Student: Which surface of the bacterial regulatory protein MarR does this nanobody cover?

Target: MNQRYSIEKNTGFIIYRTALALRAALQRALKEQEFDITPEQYGILHLLREEEGLSQKQIGNILFKDKPNISRMLDALEKKSLIRRQAADRRRYSIFLTEEGKKLAEEILPLRLQLEAKAFNGISAGEKEMLESIANKIYGNIS

Starting binder: QVQLVESGGGLVQPGRSLRLSCAASGYISSNSIMAWYRQAPGKQRELVASITNQGYTYYADSVKGRFTISRDNGKNTVYLQMNSLKPEDTAVYYCNVRARNYWGQGTQVTVSS

Here is the predicted structure of the unmutated complex.
Amino acid sequence: MNQRYSIEKNTGFIIYRTALALRAALQRALKEQEFDITPEQYGILHLLREEEGLSQKQIGNILFKDKPNISRMLDALEKKSLIRRQAADRRRYSIFLTEEGKKLAEEILPLRLQLEAKAFNGISAGEKEMLESIANKIYGNIS
Amino acid sequence: QVQLVESGGGLVQPGRSLRLSCAASGYISSNSIMAWYRQAPGKQRELVASITNQGYTYYADSVKGRFTISRDNGKNTVYLQMNSLKPEDTAVYYCNVRARNYWGQGTQVTVSS
Repeated sequence: MNQRYSIEKNTGFIIYRTALALRAALQRALKEQEFDITPEQYGILHLLREEEGLSQKQIGNILFKDKPNISRMLDALEKKSLIRRQAADRRRYSIFLTEEGKKLAEEILPLRLQLEAKAFNGISAGEKEMLESIANKIYGNIS
Repeated sequence: QVQLVESGGGLVQPGRSLRLSCAASGYISSNSIMAWYRQAPGKQRELVASITNQGYTYYADSVKGRFTISRDNGKNTVYLQMNSLKPEDTAVYYCNVRARNYWGQGTQVTVSS
């Protein structure tokens, strides 16, 4: 029996490579439209559009990013006037979109929907729901 | 160099319809998002509707169900069908091509009895 390991048949690698490909496709689409924002920064704007007033820690937990990474991303967005920080107490800030941040998130939305439709072409709603359930179980087992 | 020419604006009574068009002269990327913005007196410019080259759209909540954006990729033209117009829709409407961020000079829409 052949005991050869193939990384291309490894389920974890397939998931990882798929995530990288999705990110790269979004990055290319953003650059083509000359949006000056990374996929991760757009993820923050999208999250804040759904729920304003989140803390830096909450954003980091949702996006699975450590504190220094989220801090740098928020600093970059604030420099572009896309978010603002409002003191919640002496040590913490609540994060809000500016009007410019809201407009940018709205401008990008149809592009993201188009890319998602392309990525899931030929995949049924039921298959997508099953993939989501499986991915959430994997995430729960290792986080 | 790209120039955007809007047309179709005017004065109409509430409840009536207008159709705006915007033709791009010169080269634009076939992948570029095209959009309509508007600016009412004393207000900030706001996104009304946008459309990708593949027909995926966004609509502001204030116009959903009343306005329809469409495009003709062969003519590099975007349209805004505005139905059930309200006085609150009164504004200068601007065409936008997102890549390279080209803007038209705007067309006035006035909704008044």

Tutor: A mostly helical patch, with target E32 through F35 on one side and K103 through A117 on the other. Numbering is sequential along each chain, not an antibody scheme. Every structure and binding effect here is predicted, not measured. Each mutant is compared with the template, the best design so far.

Student: Binder Y56, in CDR2, rests against target L113, Q114 and A117. What happens with Y56→N?

Tutor: Predicted binding falls sharply, and no reliable pose emerges. Small, polar asparagine probably cannot cover that largely nonpolar patch.

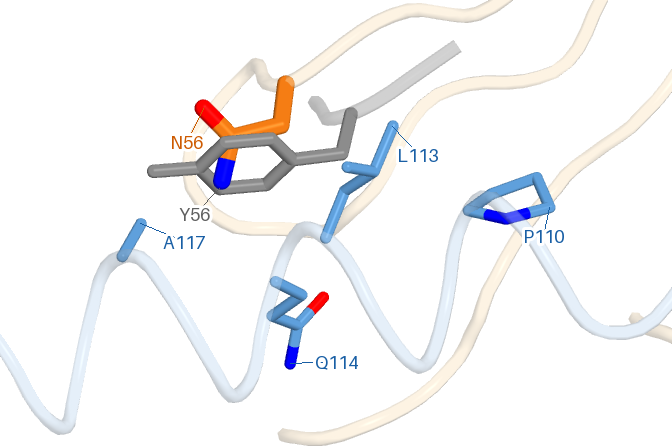
Y56→N, with the old side chain gray, the new one orange, and target P110, L113, Q114 and A117 blue. In every panel, a dashed line is a polar contact in that particular model; the text follows the consensus of the predictions, so the two can differ.

Student: In CDR1, N31 hydrogen-bonds to target E32 and Q33, and S32 grazes Q33; CDR2's S50 grazes target P110. Is N31→T, S32→D, S50→N stronger or weaker?

Tutor: Weaker, by prediction, with an uncertain pose. Aspartate near the target's glutamates may be unfavorable, but this mutant cannot separate the replacements.

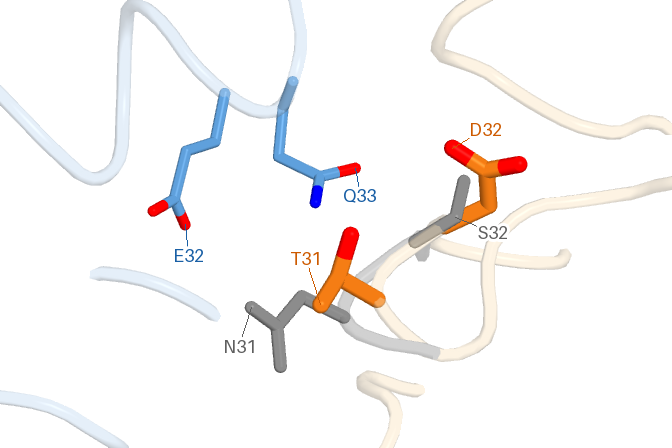
N31→T and S32→D beside target E32 and Q33.

Student: CDR3's A99 lightly brushes target E32 and Q33. Can I order A99→L without losing binding?

Tutor: No, expect a large drop. The pose is unresolved; perhaps leucine lacks room.

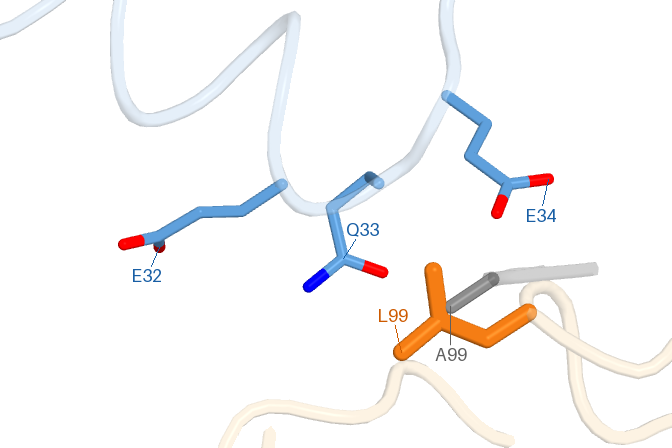
A99→L beside target E32, Q33 and E34.

Student: Binder S50 and T57 skim target P110, and binder N53 hydrogen-bonds to target Q114. CDR3's R98 bonds to the target backbone at Q33 and E34, contacts F35 and pairs with E107. What follows from S50→N, N53→D, T57→F and R98→K?

Tutor: Predicted binding increases, making this the template. N50 reaches target E107's backbone and lies against P110, D53 keeps the Q114 bond, F57 stays peripheral, and K98 forms a salt bridge with target E34. The added hydrogen bond from N50 may help, but contacts shift elsewhere too, and no replacement is isolated.

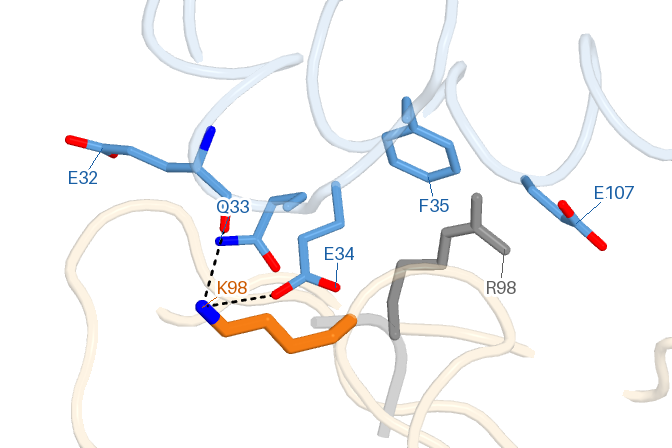
R98→K with target E32 through F35 and E107.

Student: CDR1's I33 now touches target F35 and L111, with a backbone bond to Q33. Binder Y56 covers target P110, L113, Q114 and A117, while F57 hardly reaches P110. Is I33→M, Y56→F, F57→T stronger or weaker?

Tutor: Stronger in the predictions, so it becomes the template. Binder M33 adds packing against target Q33 and P110, F56 covers the same patch without a hydroxyl, and T57 remains marginal. Flexible methionine plausibly fits better between the two target segments, though the gain belongs to the combination.

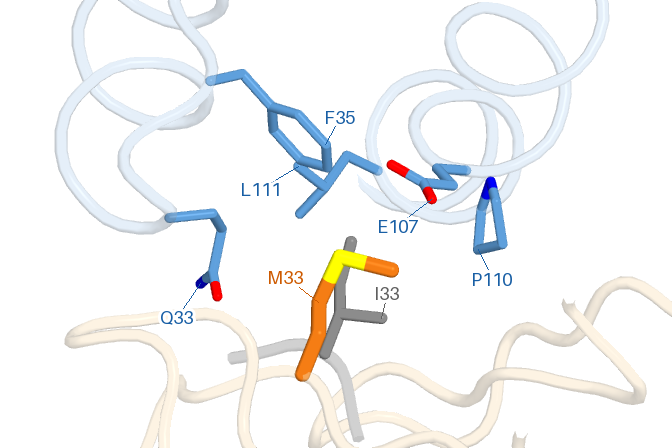
I33→M among target Q33, F35, E107, P110 and L111.

Student: Can I safely order N31→T alone, given N31's bonds to target E32 and Q33?

Tutor: Yes, modelled binding holds steady. Threonine, also small and polar, keeps both bonds. The template stays.

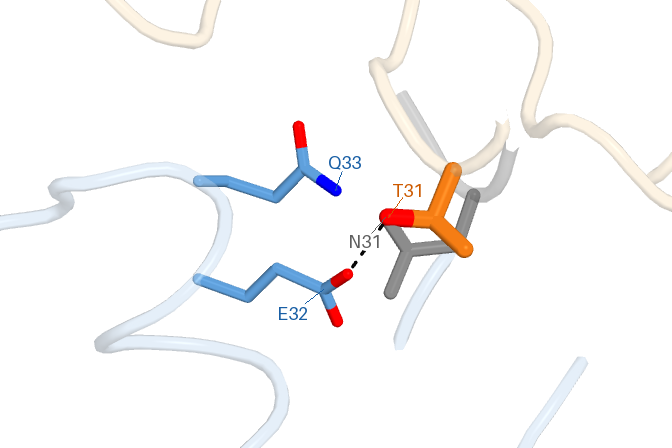
N31→T beside target E32 and Q33.

Student: Binder S32 only grazes target Q33. What does S32→D do alone?

Tutor: Predicted binding decreases. Aspartate grazes Q33 too, while binder R100 loses a backbone bond to target E34. Repulsion from nearby target glutamates is a possible cause.

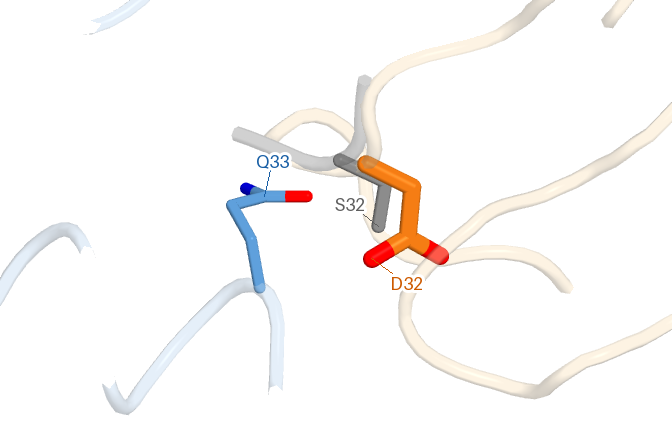
S32→D beside target Q33.

Student: Binder M33 nestles among target Q33, F35, P110 and L111, whereas binder T57 and A99 make little contact. Is M33→V, T57→D, A99→R stronger or weaker?

Tutor: Far weaker, the predictions suggest, with no dependable pose. Valine may underfill methionine's space, or arginine may crowd its neighbors.

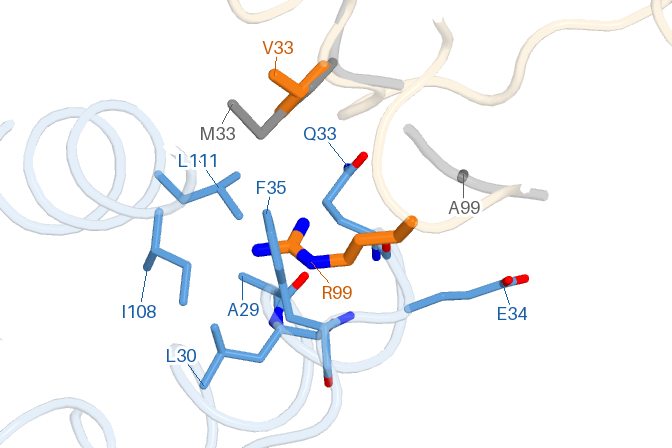
M33→V and A99→R laid onto the template's pose, near target Q33, E34, F35 and L111.

Student: Binder K98 now leans on target Q33 and F35 and pairs with E107. Can I order K98→S without a loss?

Tutor: Yes, binding is expected to hold, and the template keeps K98. Serine gives up the salt bridge and barely reaches Q33. Binder A99 settles against target F35, perhaps compensating.

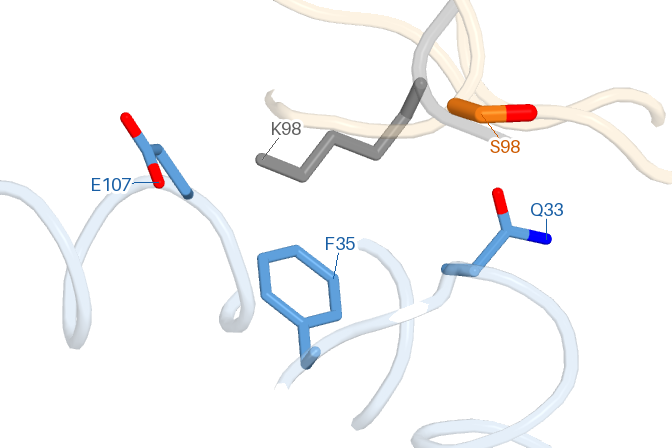
K98→S with target Q33, F35 and E107.

Student: CDR3's N101 has no lasting target contact. What happens with N101→K?

Tutor: Computed binding increases, and this becomes the template. K101 lies against target E34 and forms a salt bridge, while binder K98 switches from target E107 to E34. A long, positive side chain apparently reaches an acid that asparagine cannot.

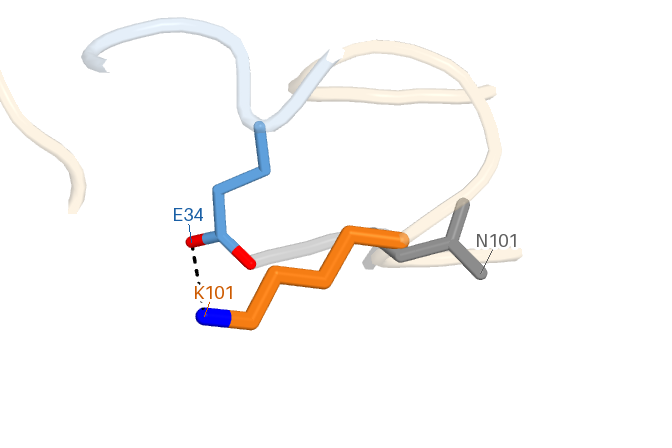
N101→K beside target E34.

Student: Binder N31 bonds to target E32, binder N50 to target E107's backbone, and binder D53 and Q54 to target Q114. Is N31→S, N50→S, D53→S, Q54→L stronger or weaker?

Tutor: Weaker, as modelled. S31 and L54 preserve their contacts, but S50 and S53 lose their hydrogen bonds. Serine is probably too short at those two positions.

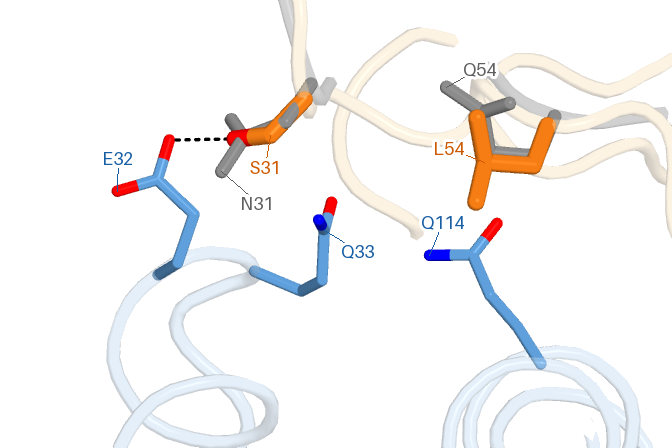
N31→S and Q54→L with target E32, Q33 and Q114.

Student: On this template, N31 still bonds to target E32 and Q33. Is N31→T safe to order here?

Tutor: Yes, predicted binding is about the same. Both bonds survive again, and the template retains N31.

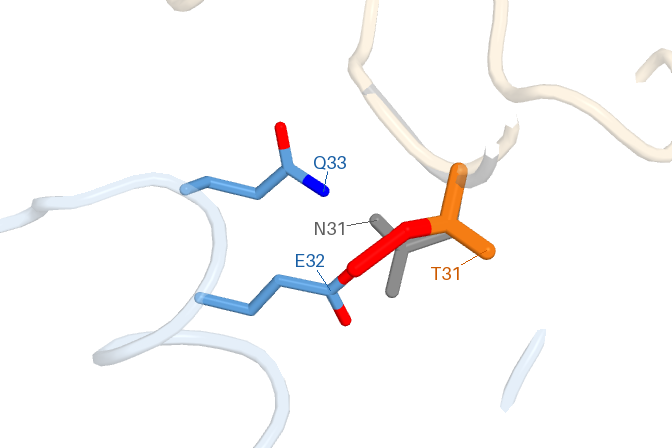
N31→T with target E32 and Q33.

Student: Binder S32 skims target Q33, and binder M33 sits among target Q33, F35, P110 and L111. Binder T52 touches target P110 and bonds to Q114, while binder A99 rests on target F35. What happens with S32→A, M33→Y, T52→A and A99→V?

Tutor: Predicted binding drops steeply, leaving no trustworthy pose. Tyrosine and valine may be too bulky, and alanine lacks T52's hydrogen-bonding hydroxyl, but their effects cannot be separated.

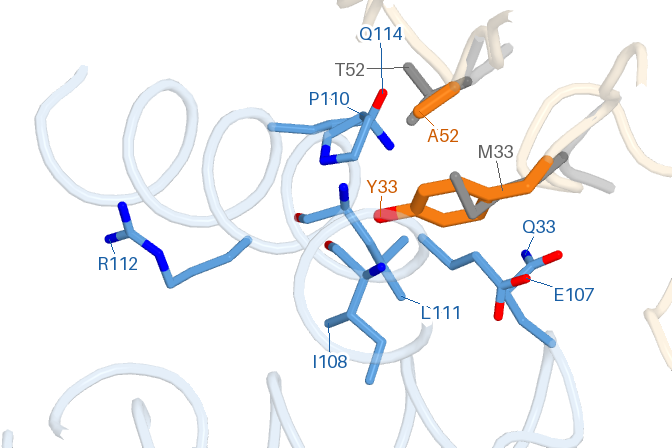
M33→Y and T52→A laid onto the template's pose, near target Q33, P110, L111 and Q114.

Student: Binder N31 bonds to target E32, N50 to target E107's backbone, and D53 and Q54 to target Q114. Is N31→D, N50→S, D53→S, Q54→R stronger or weaker?

Tutor: Much weaker, by prediction. The serines again lose their bonds, and D31 puts negative charge beside target E32. That repulsion plausibly deepens the loss, although R54, which keeps its Q114 contacts, could also contribute.

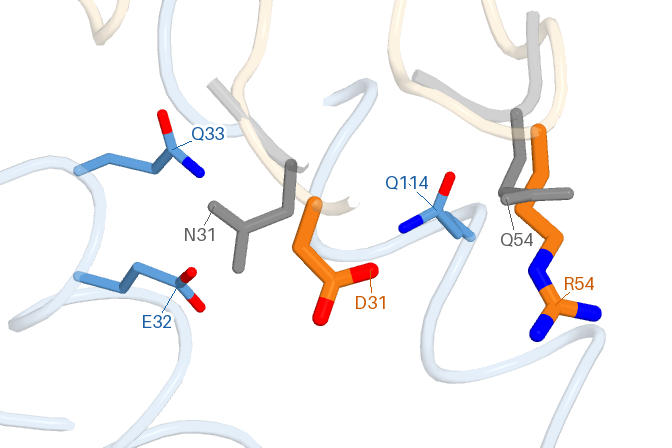
N31→D and Q54→R with target E32, Q33 and Q114.

Student: Given N31's two bonds to target E32 and Q33, can I order N31→Y without worry?

Tutor: No, binding is expected to drop. Tyrosine loses both bonds and finds no stable target contact. Its ring is probably too large for a spot that accommodates asparagine or threonine.

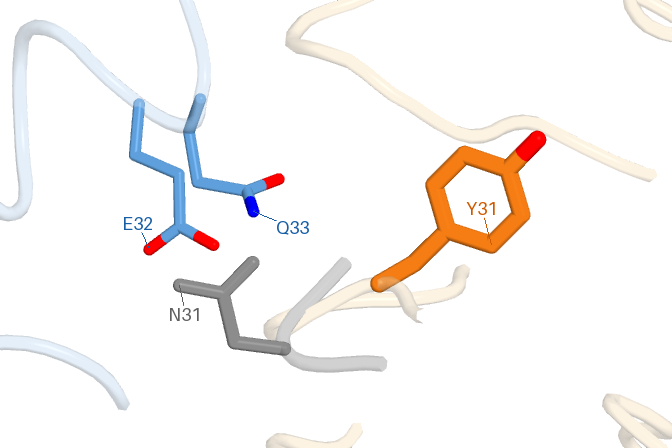
N31→Y beside target E32 and Q33.

Student: Binder T52 bonds to target Q114, and binder F56 covers target P110, L113, Q114 and A117. Binder Y58 bonds to target E106 and rests on P110. What happens with T52→S, F56→Y and Y58→D?

Tutor: Computed binding decreases greatly, and the pose is uncertain. Earlier templates tolerate Y56, so I suspect Y58→D, which removes a ring and would put an acid near target E106. No mutant isolates it, though.

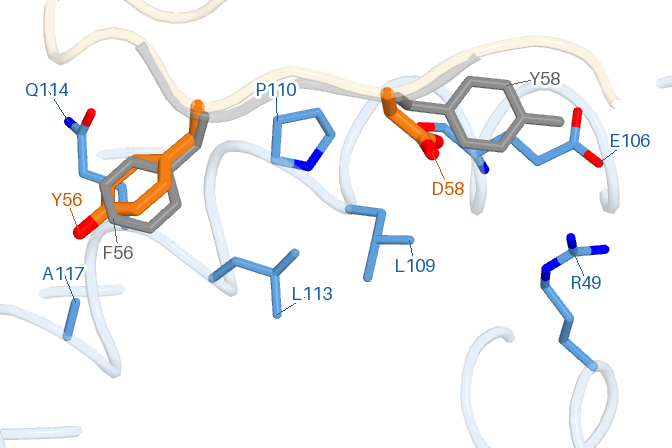
F56→Y and Y58→D laid onto the template's pose, near target E106, P110, L113, Q114 and A117.

Student: Which design is best overall?

Tutor: The template carrying I33→M, S50→N, N53→D, Y56→F, R98→K and N101→K. It is predicted to bind far better than the starting binder, with a confidently modelled interface.

Final binder: QVQLVESGGGLVQPGRSLRLSCAASGYISSNSMMAWYRQAPGKQRELVANITDQGFTYYADSVKGRFTISRDNGKNTVYLQMNSLKPEDTAVYYCNVKARKYWGQGTQVTVSS

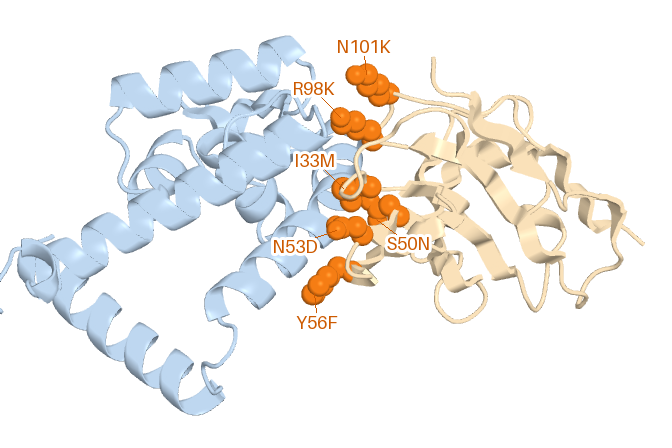
The final complex, with the target pale blue, the binder pale orange, and side chains that differ from the start as orange spheres.

Student: What does this target want from a binder?

Tutor: The predictions favor nonpolar cover over target F35, P110, L111, L113 and A117, supplied by binder M33 and aromatic rings at 56 and 58. Around it they favor hydrogen bonds: asparagine or threonine at binder 31 for target E32, binder Y37 and N50 for target E107, and binder T52 and D53 for target Q114. Lysine at binder 101 suits target E34, whereas the charge at binder 98 appears dispensable.

On the binder, they disfavor asparagine at 56, bulk at 31 or 99, and aspartate at 32. Less certainly, since these come only in combinations, they also argue against acids at 31 or 58, serines at 50 and 53, and valine or tyrosine at 33.